A lone phenylalanine is the only aromatic residue in this site, where hydrophobic side chains lie among many charged ones. The target is a ubiquitin-like domain-containing protein from Hymenochaetaceae.

Target sequence: MLLSDTEQKPDIKPDANEKIMLIVRHEDKEIKIALKSNHAMQKLFEAAGKAFQMDYKTLKFYYNDKRLRPDDSVASMEMEDGDEISAFLEQLGGSSAL

Starting minibinder, 64 residues: PPVMNMRRPESREEERAARIIFAYAVRRHNGEEPEKDERARRRYLRAVRLFRERGIPYTLLAFQ

This is the structural model for those sequences.
Amino acid sequence: MLLSDTEQKPDIKPDANEKIMLIVRHEDKEIKIALKSNHAMQKLFEAAGKAFQMDYKTLKFYYNDKRLRPDDSVASMEMEDGDEISAFLEQLGGSSAL
Amino acid sequence: PPVMNMRRPESREEERAARIIFAYAVRRHNGEEPEKDERARRRYLRAVRLFRERGIPYTLLAFQ
């Protein structure tokens, strides 16, 4: 490996690996979470559940009034830095929790 | 992924400070050394001091 990676300082150019910050709100709490554009919403759901100390499968997540699915991504939903996602309890799924 | 957990900010000032704290933590998580960026370091320390002085609890976490 000669002088490959450090020559251009890749950090000075915009790239697809740059993370954006999203806000997930549940009741009176929120989390900020940093995700790459190709990250699936499944990763966000899992992190939110852990942070809120809840099973993420009991939550419904909405972005711009659209319900998010696990295989949606930051890119496919065209999310931007600072965007907000709302999390609400799933009515039917909570009692069967397993 | 890096996560910051807190109550909802109650002012633009708190929101700005929260974003500064989180951005600094993200840079560190990404393998940067933000401590060597003197302006970023000072902004970060001011934001943390604001939260401490106002008693605003927060948690920084990194999930896989």

The binder's first strand pairs with the target strand running from E30 to A34, while its first helix and its C-terminal end add contacts. All structures and binding outcomes here come from computation, not measurement. Each candidate makes one substitution in the running best, which changes only when a candidate improves on it.

## Candidate 1: E10R

Problem: Binder E10 sits in a loop, without lasting target contact. Would the E10R variant be predicted to bind less well than the starting design?

Solution: No, better binding is predicted, and E10R is carried forward. Arginine makes no lasting contact either, so contacts do not explain the gain.

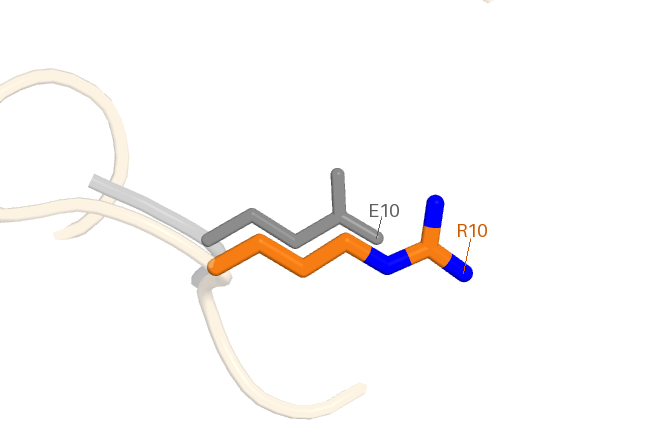
E10R, with the old side chain gray and the new one orange; target residues, blue in close-ups, are too distant to appear here. In every panel, a dashed line is a polar contact in that particular model; some don't hold up in repeat predictions, and the text doesn't count them.

## Candidate 2: M4V

Problem: M4, in the binder's first strand, rests against target K32 and shares a backbone hydrogen bond with it. Is predicted binding preserved in the M4V variant?

Solution: No, it is predicted to fall sharply, and no reliable bound arrangement emerges. Although valine generally suits strands, this position may need methionine's flexible, unbranched shape.

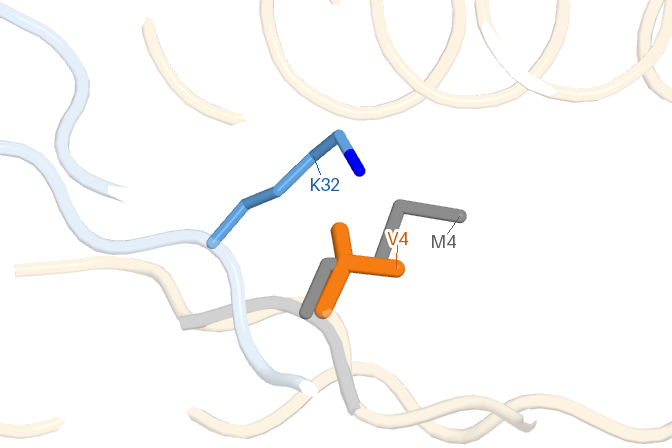
M4V beside target K32.

## Candidate 3: V3Y

Problem: V3, in the same binder strand, nestles against target I31 and I33. In which direction does V3Y push predicted binding?

Solution: Steeply downward. The binder can no longer be placed with confidence, perhaps because tyrosine is too large for the space beside these isoleucines.

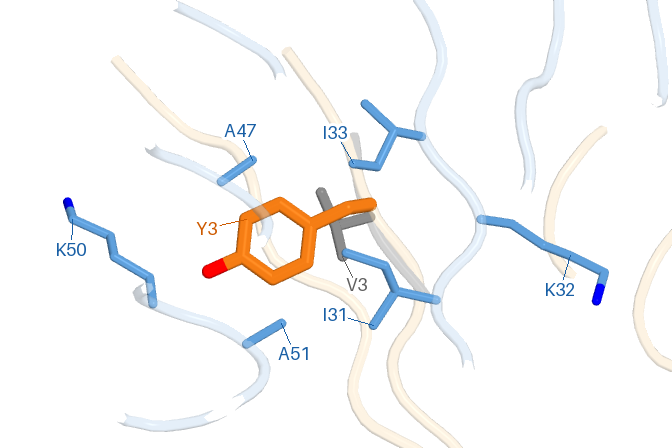
V3Y among target I31, I33, A47 and A51.

## Candidate 4: Q64M

Problem: The binder's terminal Q64 hydrogen-bonds through its backbone to target K43. True or false: Q64M would cost the binder some predicted binding.

Solution: True, a large loss is predicted. Methionine only grazes target K43, and the hydrogen bond is gone. The side chain may influence how the terminal backbone sits.

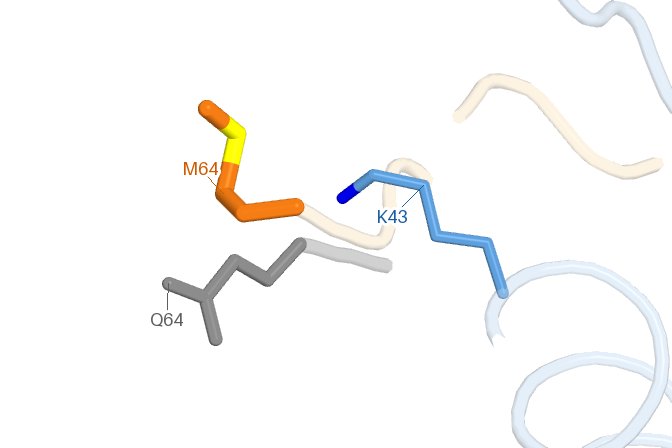
Q64M beside target K43.

## Candidate 5: H29V

Problem: H29, in the binder's first helix, brushes target K19. In what direction, if any, would H29V move predicted binding?

Solution: Downward. Valine makes no lasting target contact, and binder F63 loses its contact with target A51. Valine is a poor helix former and may shift the binder's fold.

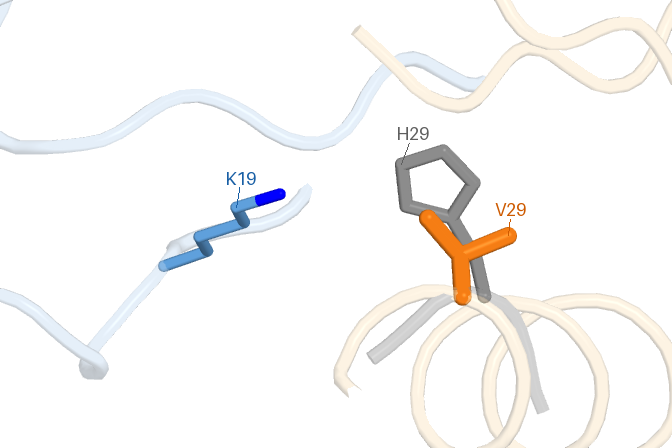
H29V near target K19.

## Candidate 6: V26L

Problem: V26, in the same binder helix, lightly touches target A34. Would the V26L variant be expected to bind less well than the running best?

Solution: Yes, much weaker binding is predicted. Leucine settles against target A34, but binder P1 loses its contacts with target I33, L35 and K43. The extra bulk may pry the strand's tip away.

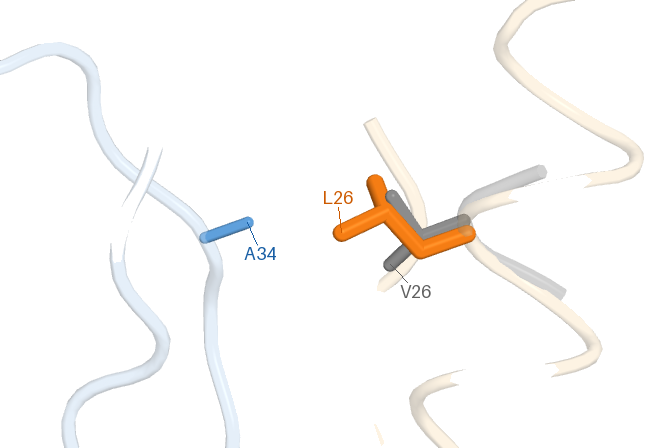
V26L beside target A34.

## Candidate 7: F22Q

Problem: F22 reaches from the binder's first helix onto target M21, K32, I33 and A34. Is predicted binding preserved with F22Q?

Solution: No, a severe reduction is predicted, and the binder's placement becomes uncertain. Polar glutamine probably cannot replace a broad ring covering this largely nonpolar patch.

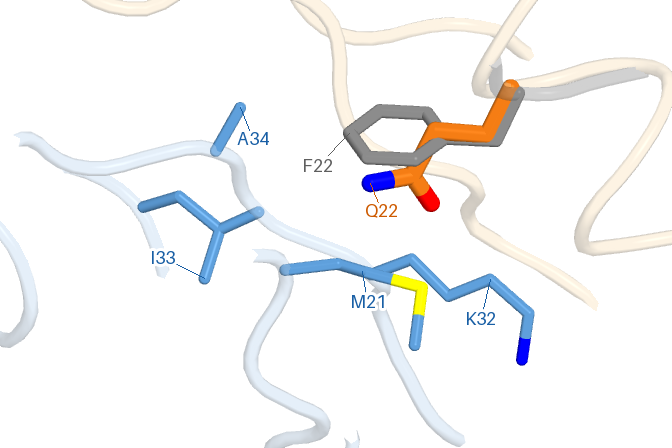
F22Q, overlaid on the earlier pose, with target M21, K32, I33 and A34.

## Candidate 8: R8K

Problem: Binder loop residue R8 lies against target R25, despite their like charges, and against D28 and K29. It also hydrogen-bonds to the backbones of target E27 and D28. In which direction does R8K push predicted binding?

Solution: Far downward. Lysine keeps the target D28 contacts and stays near R25's charge, but loses the E27 bond and the packing against R25 and K29. Arginine's flat guanidinium group apparently supplies more than charge.

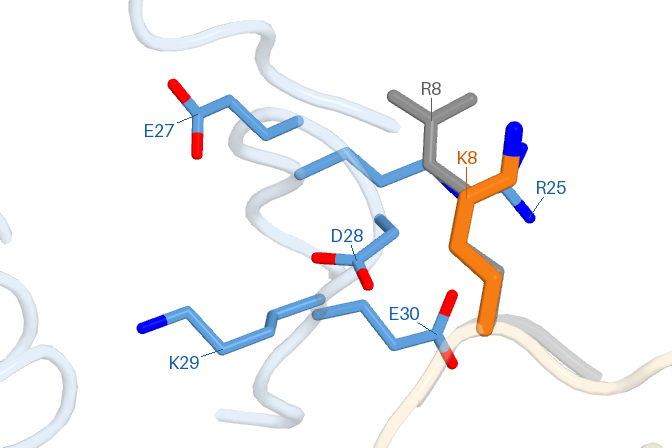
R8K with target R25, E27, D28 and K29.

## Candidate 9: R7N

Problem: R7, ending the binder's first strand, skims target D28, K29 and E30. True or false: R7N would cost some predicted binding.

Solution: True, the predicted loss is large, and no dependable complex emerges. A long, positive side chain may matter near these acidic residues even with little direct contact.

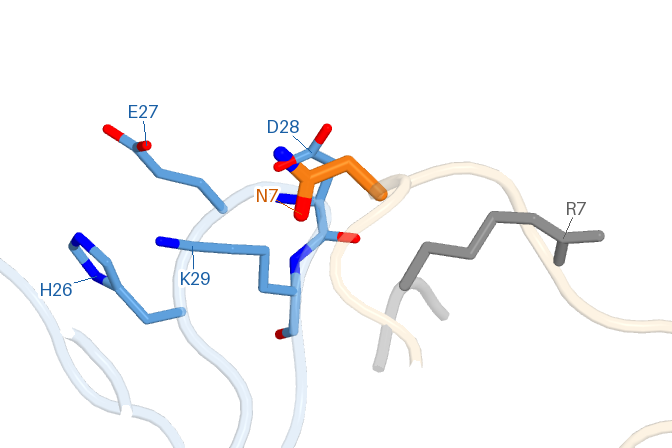
R7N, overlaid on the earlier pose, with target H26, E27, D28 and K29.

## Candidate 10: P1L

Problem: P1 begins the binder's first strand, tucked against target I33, L35 and K43. In what direction, if any, would P1L move predicted binding?

Solution: Downward. Leucine keeps those contacts and binder R19 gains a salt bridge to target D81, but binder Q64 loses its hydrogen bond to target K43. Compact proline may better accommodate both binder termini around that lysine.

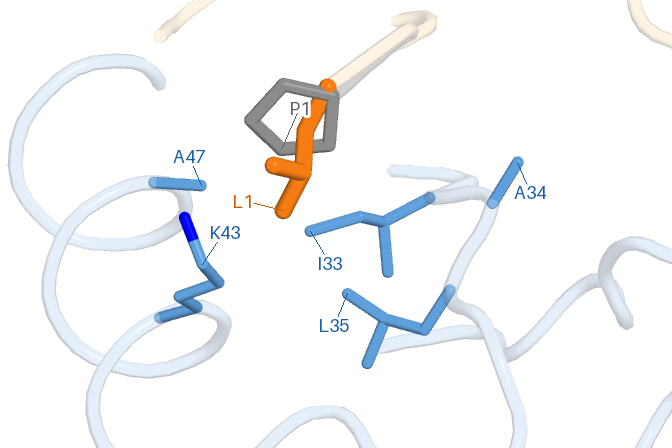
P1L, with the old binder overlaid on the new pose, near target I33, L35 and K43.

## Candidate 11: P2L

Problem: Binder strand residue P2 rests on target A34, their backbones hydrogen-bonded. Would the P2L variant be predicted to bind less well than the running best?

Solution: No, comparable binding is expected, and proline stays. Leucine loses the hydrogen bond and only grazes target K32, I33 and A34, so the contacts leave this tolerance unexplained.

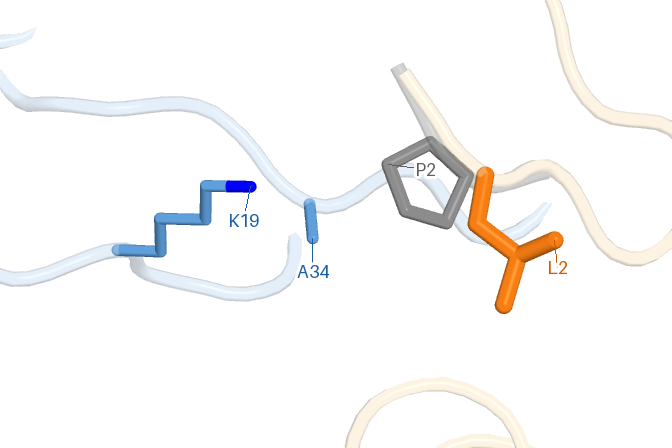
P2L with target K19 and A34.

## Candidate 12: N5Q

Problem: N5, in the binder's first strand, contacts target I31 and hydrogen-bonds to the backbone of target A51. Is predicted binding preserved with N5Q?

Solution: It is predicted to be preserved and improved, so N5Q joins E10R in the running best. Glutamine makes the same contacts, though its extra length may let it reach them more comfortably.

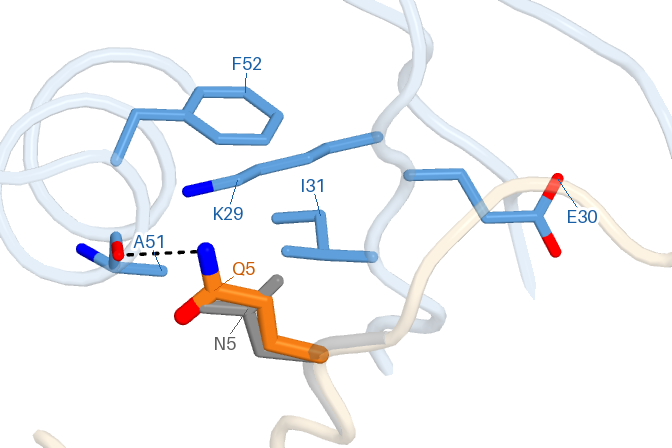
N5Q with target I31, A51 and F52.

## Candidate 13: Q5I

Problem: Binder Q5 now touches target I31 and bonds to the backbone of target A51. In which direction does Q5I push predicted binding?

Solution: Upward, and Q5I is carried forward. Isoleucine gives up the hydrogen bond and fits against target I31, A51 and F52. Covering this hydrophobic patch seems worth more than the polar bond.

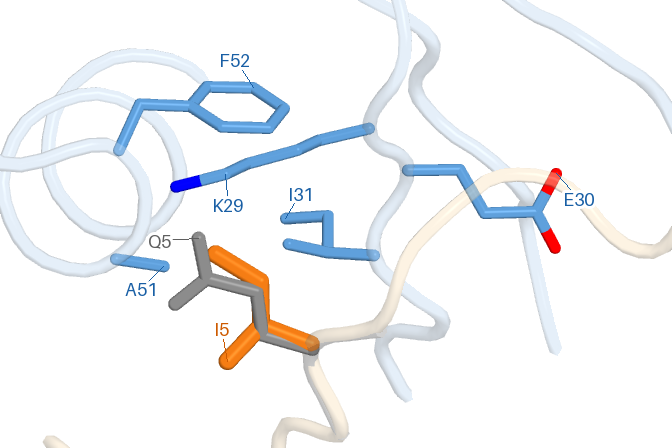
Q5I with target I31, A51 and F52.

## Candidate 14: R7K

Problem: Binder strand residue R7 still makes glancing contact with target D28, K29 and E30. True or false: R7K would cost some predicted binding.

Solution: False, predicted binding is retained, though arginine stays. Lysine brushes target D28 and K29, and binder V26 settles onto target A34. Set beside R7N, this suggests that length, positive charge or both matter here.

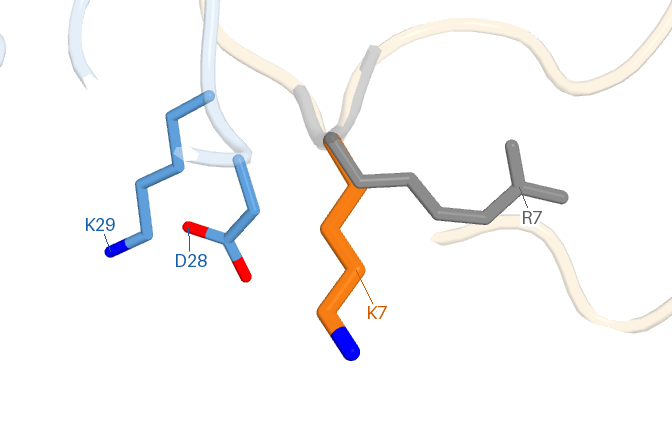
R7K beside target D28 and K29.

## Candidate 15: I5V

Problem: Binder strand residue I5 lies against target I31, A51 and F52. In what direction, if any, would I5V move predicted binding?

Solution: It essentially stays put, and isoleucine is kept. Valine touches target I31 and A51 but not F52, so reaching the ring appears optional.

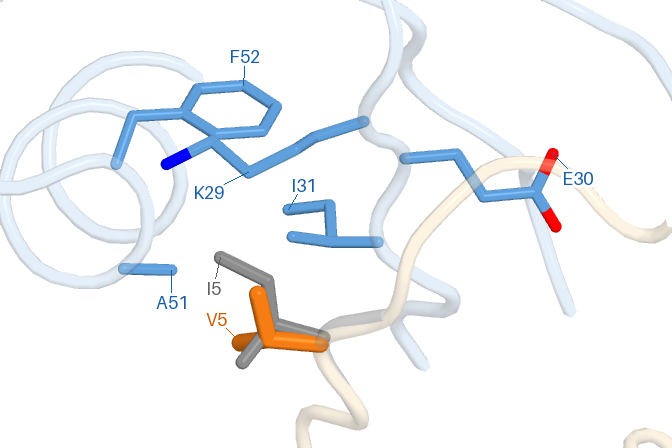
I5V with target I31, A51 and F52.

## Candidate 16: I5L

Problem: Binder I5 covers that same target patch of I31, A51 and F52. Would the I5L variant be expected to bind less well than the running best?

Solution: No, comparable binding is predicted, and isoleucine again stays. Leucine contacts target K29, I31 and F52. Hydrophobic character seems to count for more here than exact shape.

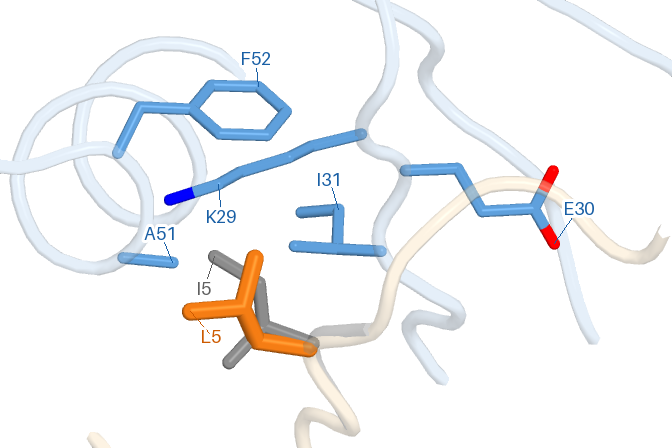
I5L with target K29, I31, A51 and F52.

## Candidate 17: M4W

Problem: Binder M4 pairs its strand backbone with that of target K32. Is predicted binding preserved in the M4W variant?

Solution: No, it is predicted to drop greatly. Tryptophan keeps that bond and leans on target K32, but binder P1 loses contact with target L35, binder P2 its hydrogen bond to target A34, and binder F63 its contact with target A51. The bulky ring probably disturbs how the whole binder sits.

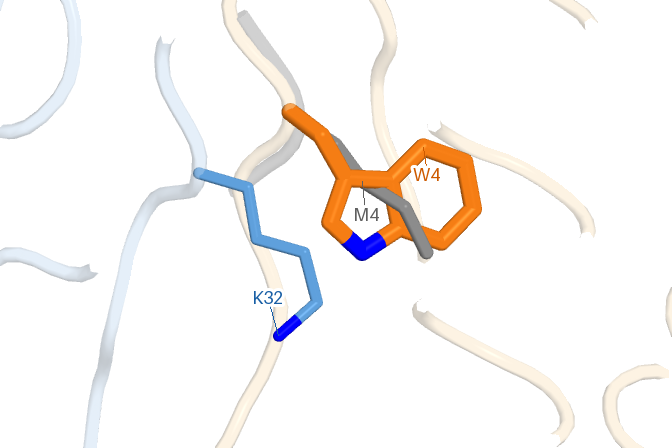
M4W beside target K32.

## What this target wants

The overall best design is E10R+N5I relative to the start, with a confidently modelled interface and far better predicted binding.

Final sequence: PPVMIMRRPRSREEERAARIIFAYAVRRHNGEEPEKDERARRRYLRAVRLFRERGIPYTLLAFQ

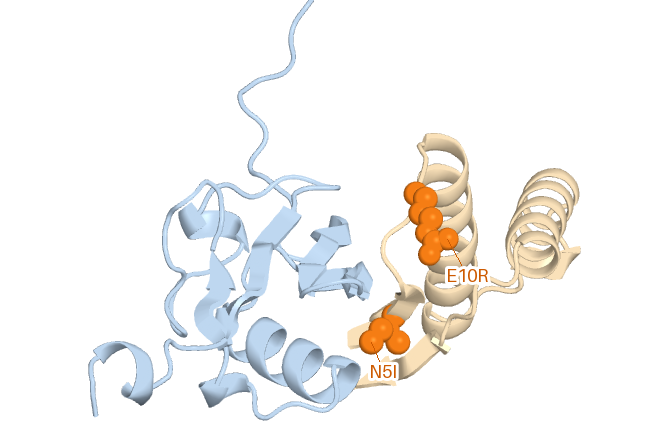
The final complex, with the target pale blue, the binder pale orange and the side chains changed by E10R+N5I as orange spheres.

The predictions favor a binder strand whose positions 2, 4 and 6 pair with the backbones of target A34, K32 and E30. Along that binder strand they favor proline at 1, small hydrophobic valine at 3, flexible methionine at 4, and isoleucine, valine or leucine at 5, against target I31 and its neighbors. Position 2 tolerates leucine.

Binder position 7 accepts arginine or lysine, whereas 8 prefers arginine. The predictions also favor binder F22 across target M21 and K32 to A34, glutamine at the binder's terminus near target K43, and arginine at binder position 10, for reasons the contacts do not reveal.

They argue against extra bulk at binder positions 3, 4 and 26, leucine at 1, valine at 4 or 29, asparagine at 7 and glutamine at 22. A new local contact can come with weaker predicted binding when contacts elsewhere are lost.